# Mutating a minibinder against an ArnR1-like winged helix-turn-helix protein

The target was an ArnR1-like winged helix-turn-helix domain-containing protein from Methanomicrobia.

Target sequence: MAAKNERKLEVLKFVDQEGEVTSDQLVDTFGMEVHNARMQLQRYWQAGLLYRRMINRKMKQRAYKISEKGLDRISWLEENNQTFSARMRRIVKRMGKRMIT

Starting binder sequence: NAALAVFLFAMELYEEAQAGEYEDEGEEEVPLEDVHAAADEVRRLFRRLLRLLGYSEEDQEEIGFFLDHMLDEMSYRSYRRLIAEIERQLAA

In silico complex, binder last:
Amino acid sequence: MAAKNERKLEVLKFVDQEGEVTSDQLVDTFGMEVHNARMQLQRYWQAGLLYRRMINRKMKQRAYKISEKGLDRISWLEENNQTFSARMRRIVKRMGKRMIT
Amino acid sequence: NAALAVFLFAMELYEEAQAGEYEDEGEEEVPLEDVHAAADEVRRLFRRLLRLLGYSEEDQEEIGFFLDHMLDEMSYRSYRRLIAEIERQLAA
């Protein structure tokens, strides 16, 4: 529900607060499964919200830090997080009312 | 309507990603450039669909923000599925 969207904001803020994080830190901090923690950071890096660097080549361990786009997304989420579900429902309702000719 | 169908499909993919139910296990790394190009293609095609259906520029912008938020959680495979669906709607 709202917790899923708040998890994104919480993760991005955690990366910002720590400066640089690994997936193991997400596991420890948020109780995530290892696979989900790795995928979530990878997704945000692919979206341009995070930079990454290899910190252990053998184990392919990466560290992530927040990008400018990531900071902007944090700001957007903070402004919209409490009304996100309502806004999403309103958008769907508005799209459904659009008459197609 | 076609735009709503695409948006609801994106929401479904987004919710699968949020639940950890989609699978990228065993998928090899896709070059980052290709991932970005696919995401850009989703945005471009969906915007075009919205225009064809007569959505205002304001609506296109707002709907686009929510699409971007959902794309943050999606895999390259999901982007490809969205591209295919939007192209299907555009061809109809």

All structures and binding effects described here were computed, and none was measured.

## 1. A19D

Ala19, in the binder's first helix, only grazed the target's Lys4. Adding A19D was predicted to make binding no different, so the starting design remained the baseline. Asp19 formed a salt bridge with Lys4, but exposed ion pairs often gain little, because both charges are already well solvated by water.

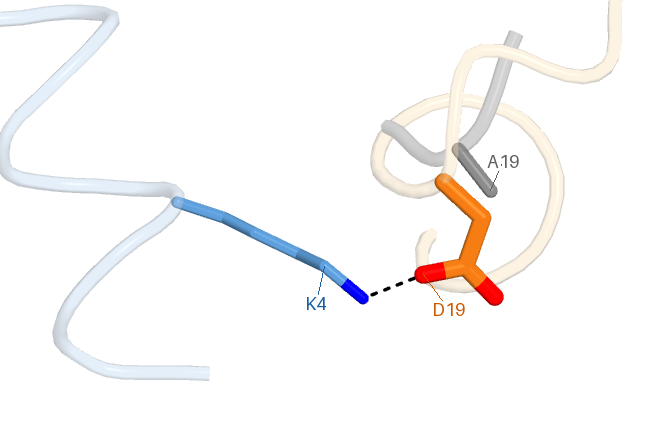
A19D beside the target's Lys4, with the old side chain gray, the new one orange and the target blue. Each close-up shows one of several predicted models, with close polar atoms joined by dashes; the text counts only contacts that most of the models share.

## 2. Y22N

The binder's loop residue Tyr22 rested against the target's Arg43 and hydrogen bonded to it. Predicted affinity for the Y22N mutant stayed about the same, and the baseline was kept. Asn22 touched and hydrogen bonded to the target's His35 instead, perhaps exchanging one modest interaction for another.

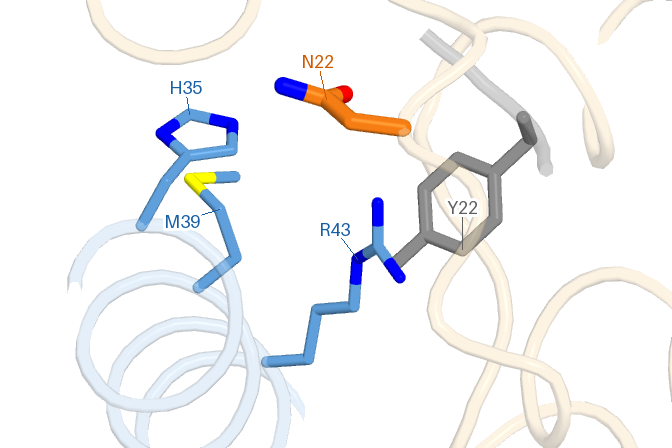
Y22N with the target's His35, Met39 and Arg43.

## 3. V35T

Val35, in the binder's second helix, lay against the target's Gln46. With V35T, the modelled association seemed to hold, leaving the baseline unchanged. Threonine is close to valine in shape and kept the contact, suggesting that a hydroxyl was tolerable beside this polar partner.

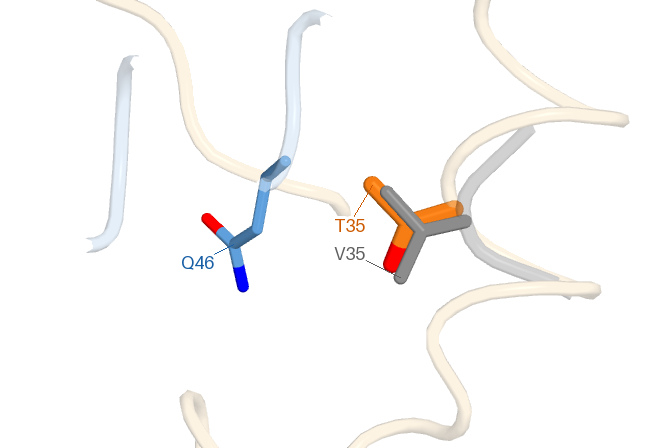
V35T with the target's Gln46.

## 4. E62D

Glu62, in the binder's third helix, formed salt bridges with the target's Arg87 and Arg94 and touched Ile91. Adding E62D was expected to leave binding much as it was, and the mutation was not kept. Of these partners, the shorter Asp62 retained only Arg94, so that salt bridge may have been sufficient.

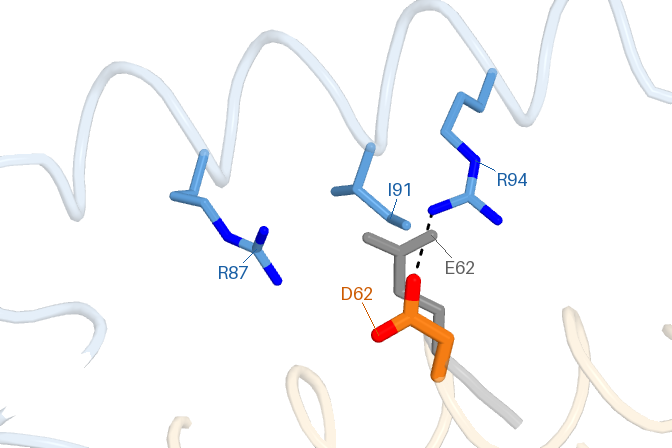
E62D with the target's Arg87, Ile91 and Arg94.

## 5. F66N

Phe66, in the binder's third helix, nestled among the target's Trp76, Phe84, Arg87, Met88 and Ile91. Predicted affinity for the F66N mutant was essentially unchanged, and the baseline stood. Asn66 lost Phe84 but still reached the others and hydrogen bonded to Arg87, while the binder's Glu62 gained a salt bridge with the target's Arg90. These polar gains may have offset the missing ring.

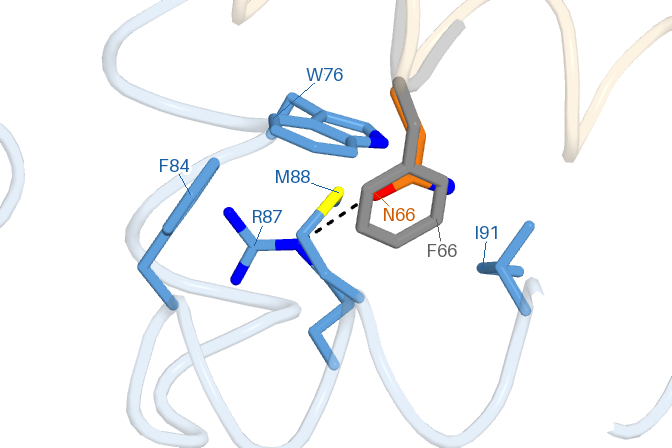
F66N among the target's Trp76, Phe84, Arg87, Met88 and Ile91.

## 6. H69W

His69, further along that binder helix, touched the target's Trp76 and Phe84, and its backbone hydrogen bonded to Lys8. With H69W, the computed association seemed steady, so histidine stayed. The larger ring also reached the target's Arg73 and Leu77, but the Lys8 bond disappeared, possibly cancelling the benefit.

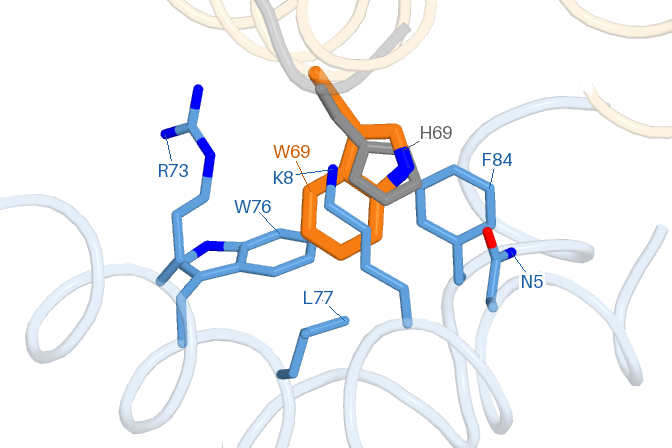
H69W with the target's Asn5, Lys8, Arg73, Trp76, Leu77 and Phe84.

## 7. A2I

Ala2, at the start of the binder's first helix, had no stable contact with the target. Adding A2I made no appreciable difference to predicted binding, and the baseline was retained. Ile2 found no partner either, so its extra hydrophobic surface presumably went unused.

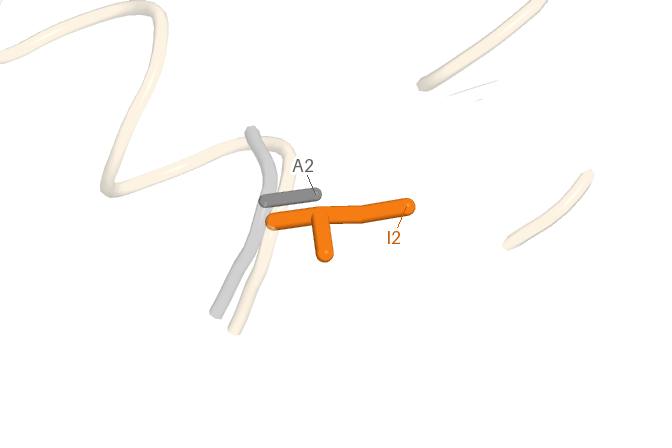
A2I, with no target residue near enough to be drawn.

## 8. F65Q

Phe65, in the binder's third helix, only brushed the target's Trp76. Predicted affinity for the F65Q mutant went up, and it became the baseline. Gln65 lay against Trp76 and hydrogen bonded to it. Phe65 had settled against Trp76 in several earlier mutants without benefit, so the gain plausibly came from a flexible amide that could offer both contact and a polar partner.

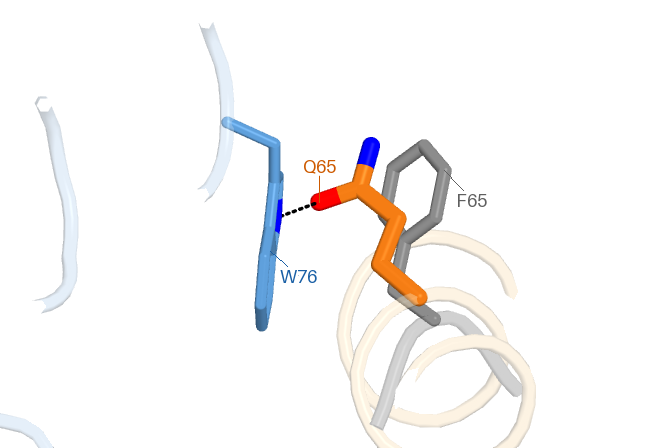
F65Q with the target's Trp76.

## 9. E25D

The binder's loop residue Glu25 touched and hydrogen bonded to the target's His35. With E25D, the modelled association seemed to persist, and the F65Q baseline stayed. Asp25 lost His35 and only skimmed the target's Met39, which suggested that the original hydrogen bond contributed little.

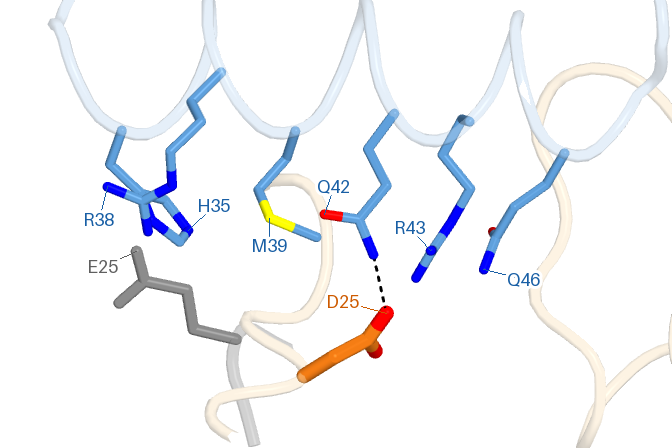
E25D near the target's His35, Arg38, Met39, Gln42, Arg43 and Gln46.

## 10. E21T

Glu21, in the same binder loop, made glancing contact with the target's Asn36. Adding E21T was predicted to leave binding about as strong, so it was set aside. Thr21 sat more firmly against Asn36, but this small polar contact probably buried too little surface to matter.

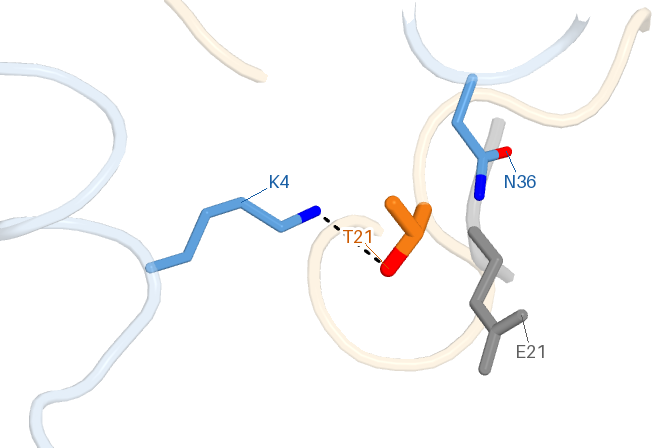
E21T with the target's Lys4 and Asn36.

## 11. Y22F+L32I+D72H

In the baseline, the binder's loop residue Tyr22 touched the target's Asn36, Met39, Gln40 and Arg43, with a backbone hydrogen bond to His35. Leu32, in the second helix, met the target's Trp45 and Gln46. Asp72, in the third, formed salt bridges with the target's Lys8 and Arg73 and lay against Ala47 and Leu49. Predicted affinity for the Y22F+L32I+D72H mutant fell sharply, and it was discarded.

Phe22 kept only Asn36, whereas Ile32 kept both partners. His72 touched Ala47 and Arg73 but formed neither salt bridge. Nearby, the binder's His69 lost its bond to Lys8, and Glu73 lost the target's Tyr44. Removing an acid from between basic residues was a plausible cause, although no mutation was tested alone.

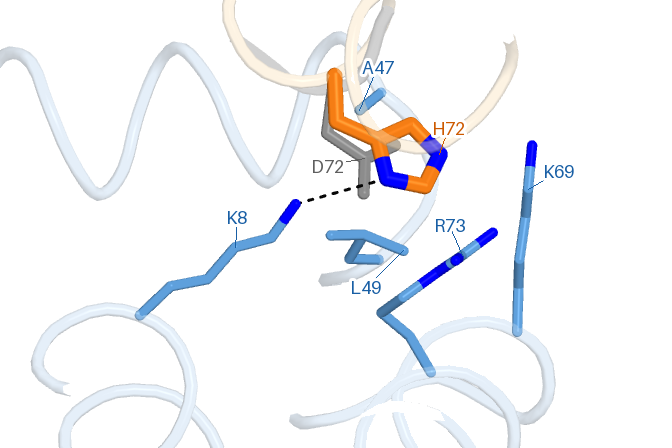
D72H with the target's Lys8, Ala47, Leu49, Lys69 and Arg73.

## 12. Q18R+L32V+L53N

Gln18, in the binder's first helix, leaned on the target's Lys4. In the second helix, Leu32 touched the target's Trp45 and Gln46, and Leu53 grazed Arg98. With Q18R+L32V+L53N, the computed association seemed to hold, and the baseline did not change. Arg18 still met Lys4, Val32 kept only Trp45, and Asn53 had no lasting contact. The lost contacts were probably minor, unless opposing effects cancelled.

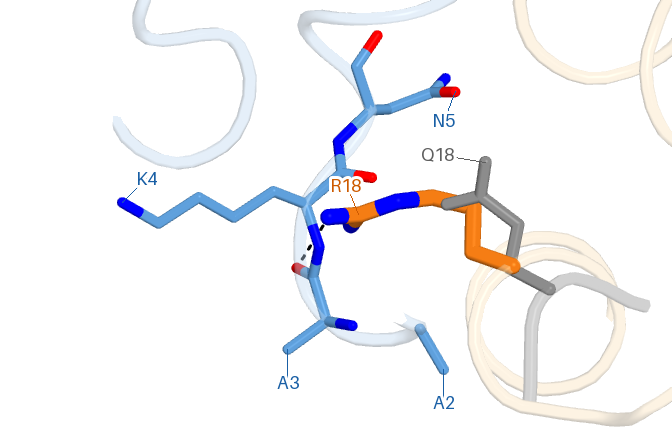
Q18R with the target's Ala2, Ala3, Lys4 and Asn5.

## 13. E21M+L50R+E62D

The binder's Glu21, in the loop, and Leu50, in the second helix, lightly touched the target's Asn36 and Met95, respectively. Glu62 paired with the target's Arg87 and Arg94 and contacted Ile91. Adding E21M+L50R+E62D was expected to make binding no different, and none was carried forward. Met21 and Arg50 made no consistent contact, while Asp62 this time kept all of the glutamate's partners. Either acid appeared to serve at position 62.

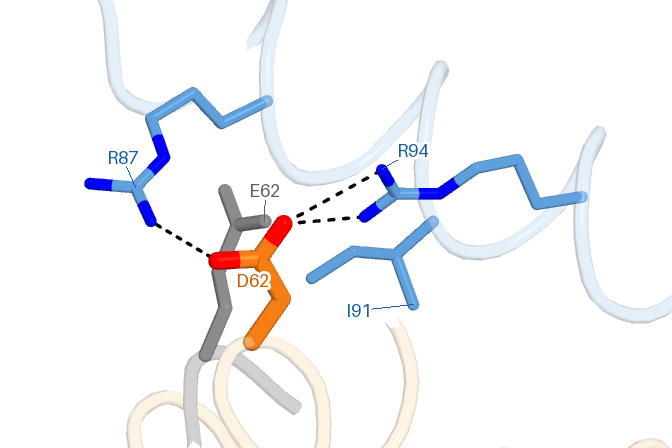
E62D with the target's Arg87, Ile91 and Arg94.

## 14. R43Y

The binder's own Arg43, in its second helix, sat near the like-charged Lys69 of the target. Predicted affinity for the R43Y mutant went down, so arginine stayed. Tyr43 had no stable target contact. Removing an apparent repulsion might have been expected to help, and the contacts did not explain the loss.

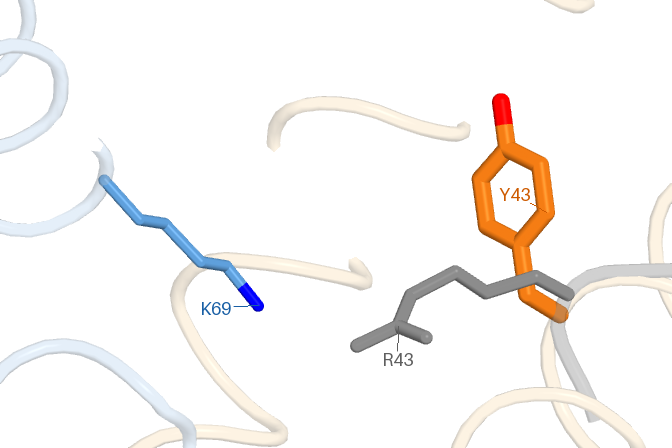
The binder's R43Y with the target's Lys69.

## 15. D72E

The binder's Asp72 bridged the target's Lys8 and Arg73 while touching Ala47 and Leu49. With D72E, the modelled association seemed to improve, making F65Q+D72E the baseline. Glu72 kept both salt bridges and the contacts with Ala47 and Leu49, and its extra methylene may have let the carboxylate reach the charges with less strain. The binder's Arg43 also no longer sat close to the target's Lys69.

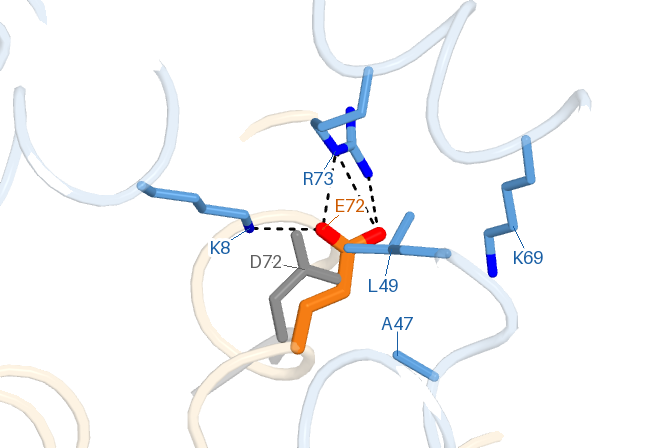
D72E with the target's Lys8, Ala47, Leu49, Lys69 and Arg73.

## 16. A3P+H36Q+E73H

Ala3, in the binder's first helix, skimmed the target's Met95. His36, in the second, hydrogen bonded to the backbone of the target's Gln46. Glu73, in the third, touched and hydrogen bonded to the target's Tyr44. Adding A3P+H36Q+E73H was predicted to make binding tighter, and all three entered the baseline.

Pro3 and Gln36 preserved their predecessors' contacts. His73 lay against both Tyr44 and Lys8, and hydrogen bonded to Lys8 instead of Tyr44. Elsewhere, the backbone of the binder's Gly54 regained a bond to the target's Arg98, while Tyr55 lost one to Met95. The histidine may have fitted better, or proline may have steadied the start of its helix, but the credit could not be assigned.

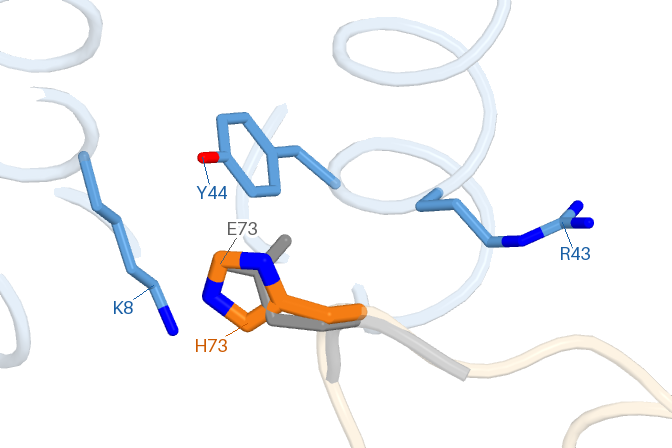
E73H with the target's Lys8, Arg43 and Tyr44.

## 17. F7W+F66Y+S75Q

Phe7, in the binder's first helix, covered the target's Met88, Ile91, Val92 and Met95. Phe66 occupied the neighboring patch around Trp76 and Phe84, and the loop residue Ser75 grazed the target's Arg43. Predicted affinity for the F7W+F66Y+S75Q mutant dropped, and the baseline was kept.

Trp7 lost Val92, and Gln75 only brushed the target's Met39 and Arg43. Tyr66 kept the phenylalanine's partners and added hydrogen bonds to the target's Asn80 and Arg87, while the binder's His73 lost its bond to Lys8. The larger rings may have disturbed a close fit, though no single mutation could be blamed.

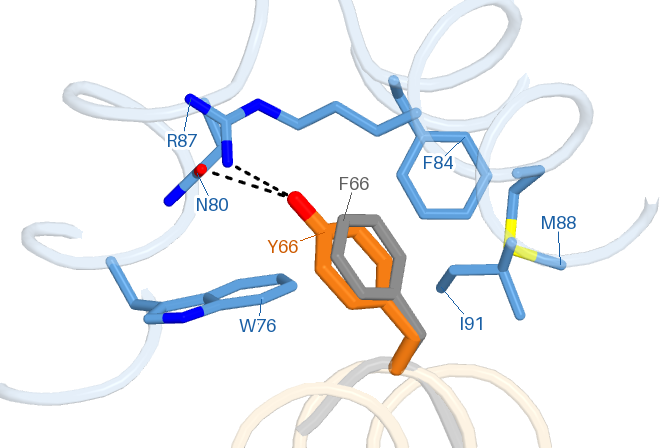
F66Y with the target's Trp76, Asn80, Phe84, Arg87, Met88 and Ile91.

## 18. F66S

The binder's Phe66 still contacted the target's Trp76, Phe84, Arg87, Met88 and Ile91. With F66S, the computed association seemed to deteriorate, so phenylalanine stayed. Ser66 hydrogen bonded to Arg87 but otherwise lay only against Met88. Asparagine, tolerated on an earlier baseline, had made that bond while still reaching Trp76 and Ile91, so serine was probably too small to cover the patch.

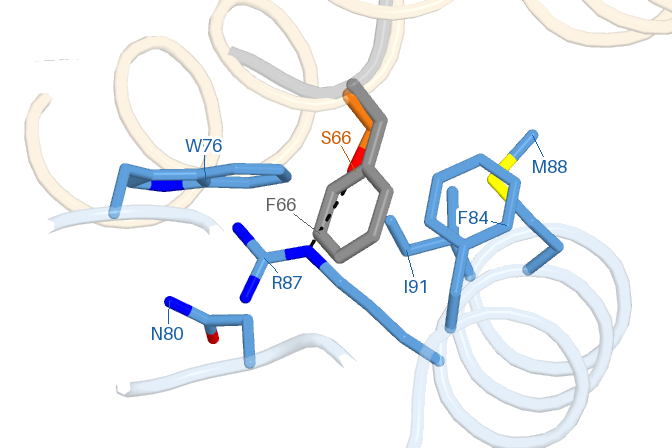
F66S with the target's Trp76, Asn80, Phe84, Arg87, Met88 and Ile91.

## The final design

The best design was mutant 16, which carried A3P+H36Q+F65Q+D72E+E73H. It was predicted to bind far better than the starting design, and its interface was modelled with confidence.

Final binder sequence: NAPLAVFLFAMELYEEAQAGEYEDEGEEEVPLEDVQAAADEVRRLFRRLLRLLGYSEEDQEEIGQFLDHMLEHMSYRSYRRLIAEIERQLAA

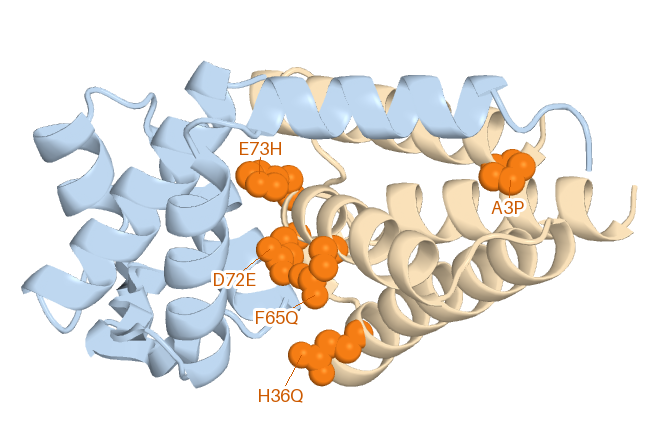
The final complex, with the target pale blue, the binder pale orange and the side chains that differ from the start as orange spheres.

## What this target wants from a binder

The predictions favored hydrophobic coverage of the target's helical surface from Trp76 to Met95, supplied by the binder's Leu4, Phe7, Met11, Tyr55, Ile63 and Phe66, though most of these were never varied. Position 66 appeared to need enough bulk to span its patch, with asparagine tolerated and serine disfavored. Beside it, glutamine at 65 suited the target's Trp76 better than phenylalanine.

Around that surface, the predictions favored acids facing the target's basic residues: glutamate at binder position 72 for Lys8 and Arg73, and either acid at 62 for Arg94. The binder's His69 and His73 also engaged Lys8, and Gln36 bonded to the backbone of the target's Gln46, but His73 and Gln36 were supported only as a group with Pro3.

The changes to avoid, on these predictions, were serine at 66, tyrosine in place of the binder's Arg43 and, less certainly because they came in combinations, losing the acid at 72 or enlarging the rings at 7 and 66. New peripheral contacts from binder positions 19, 21 and 22 brought no computed benefit.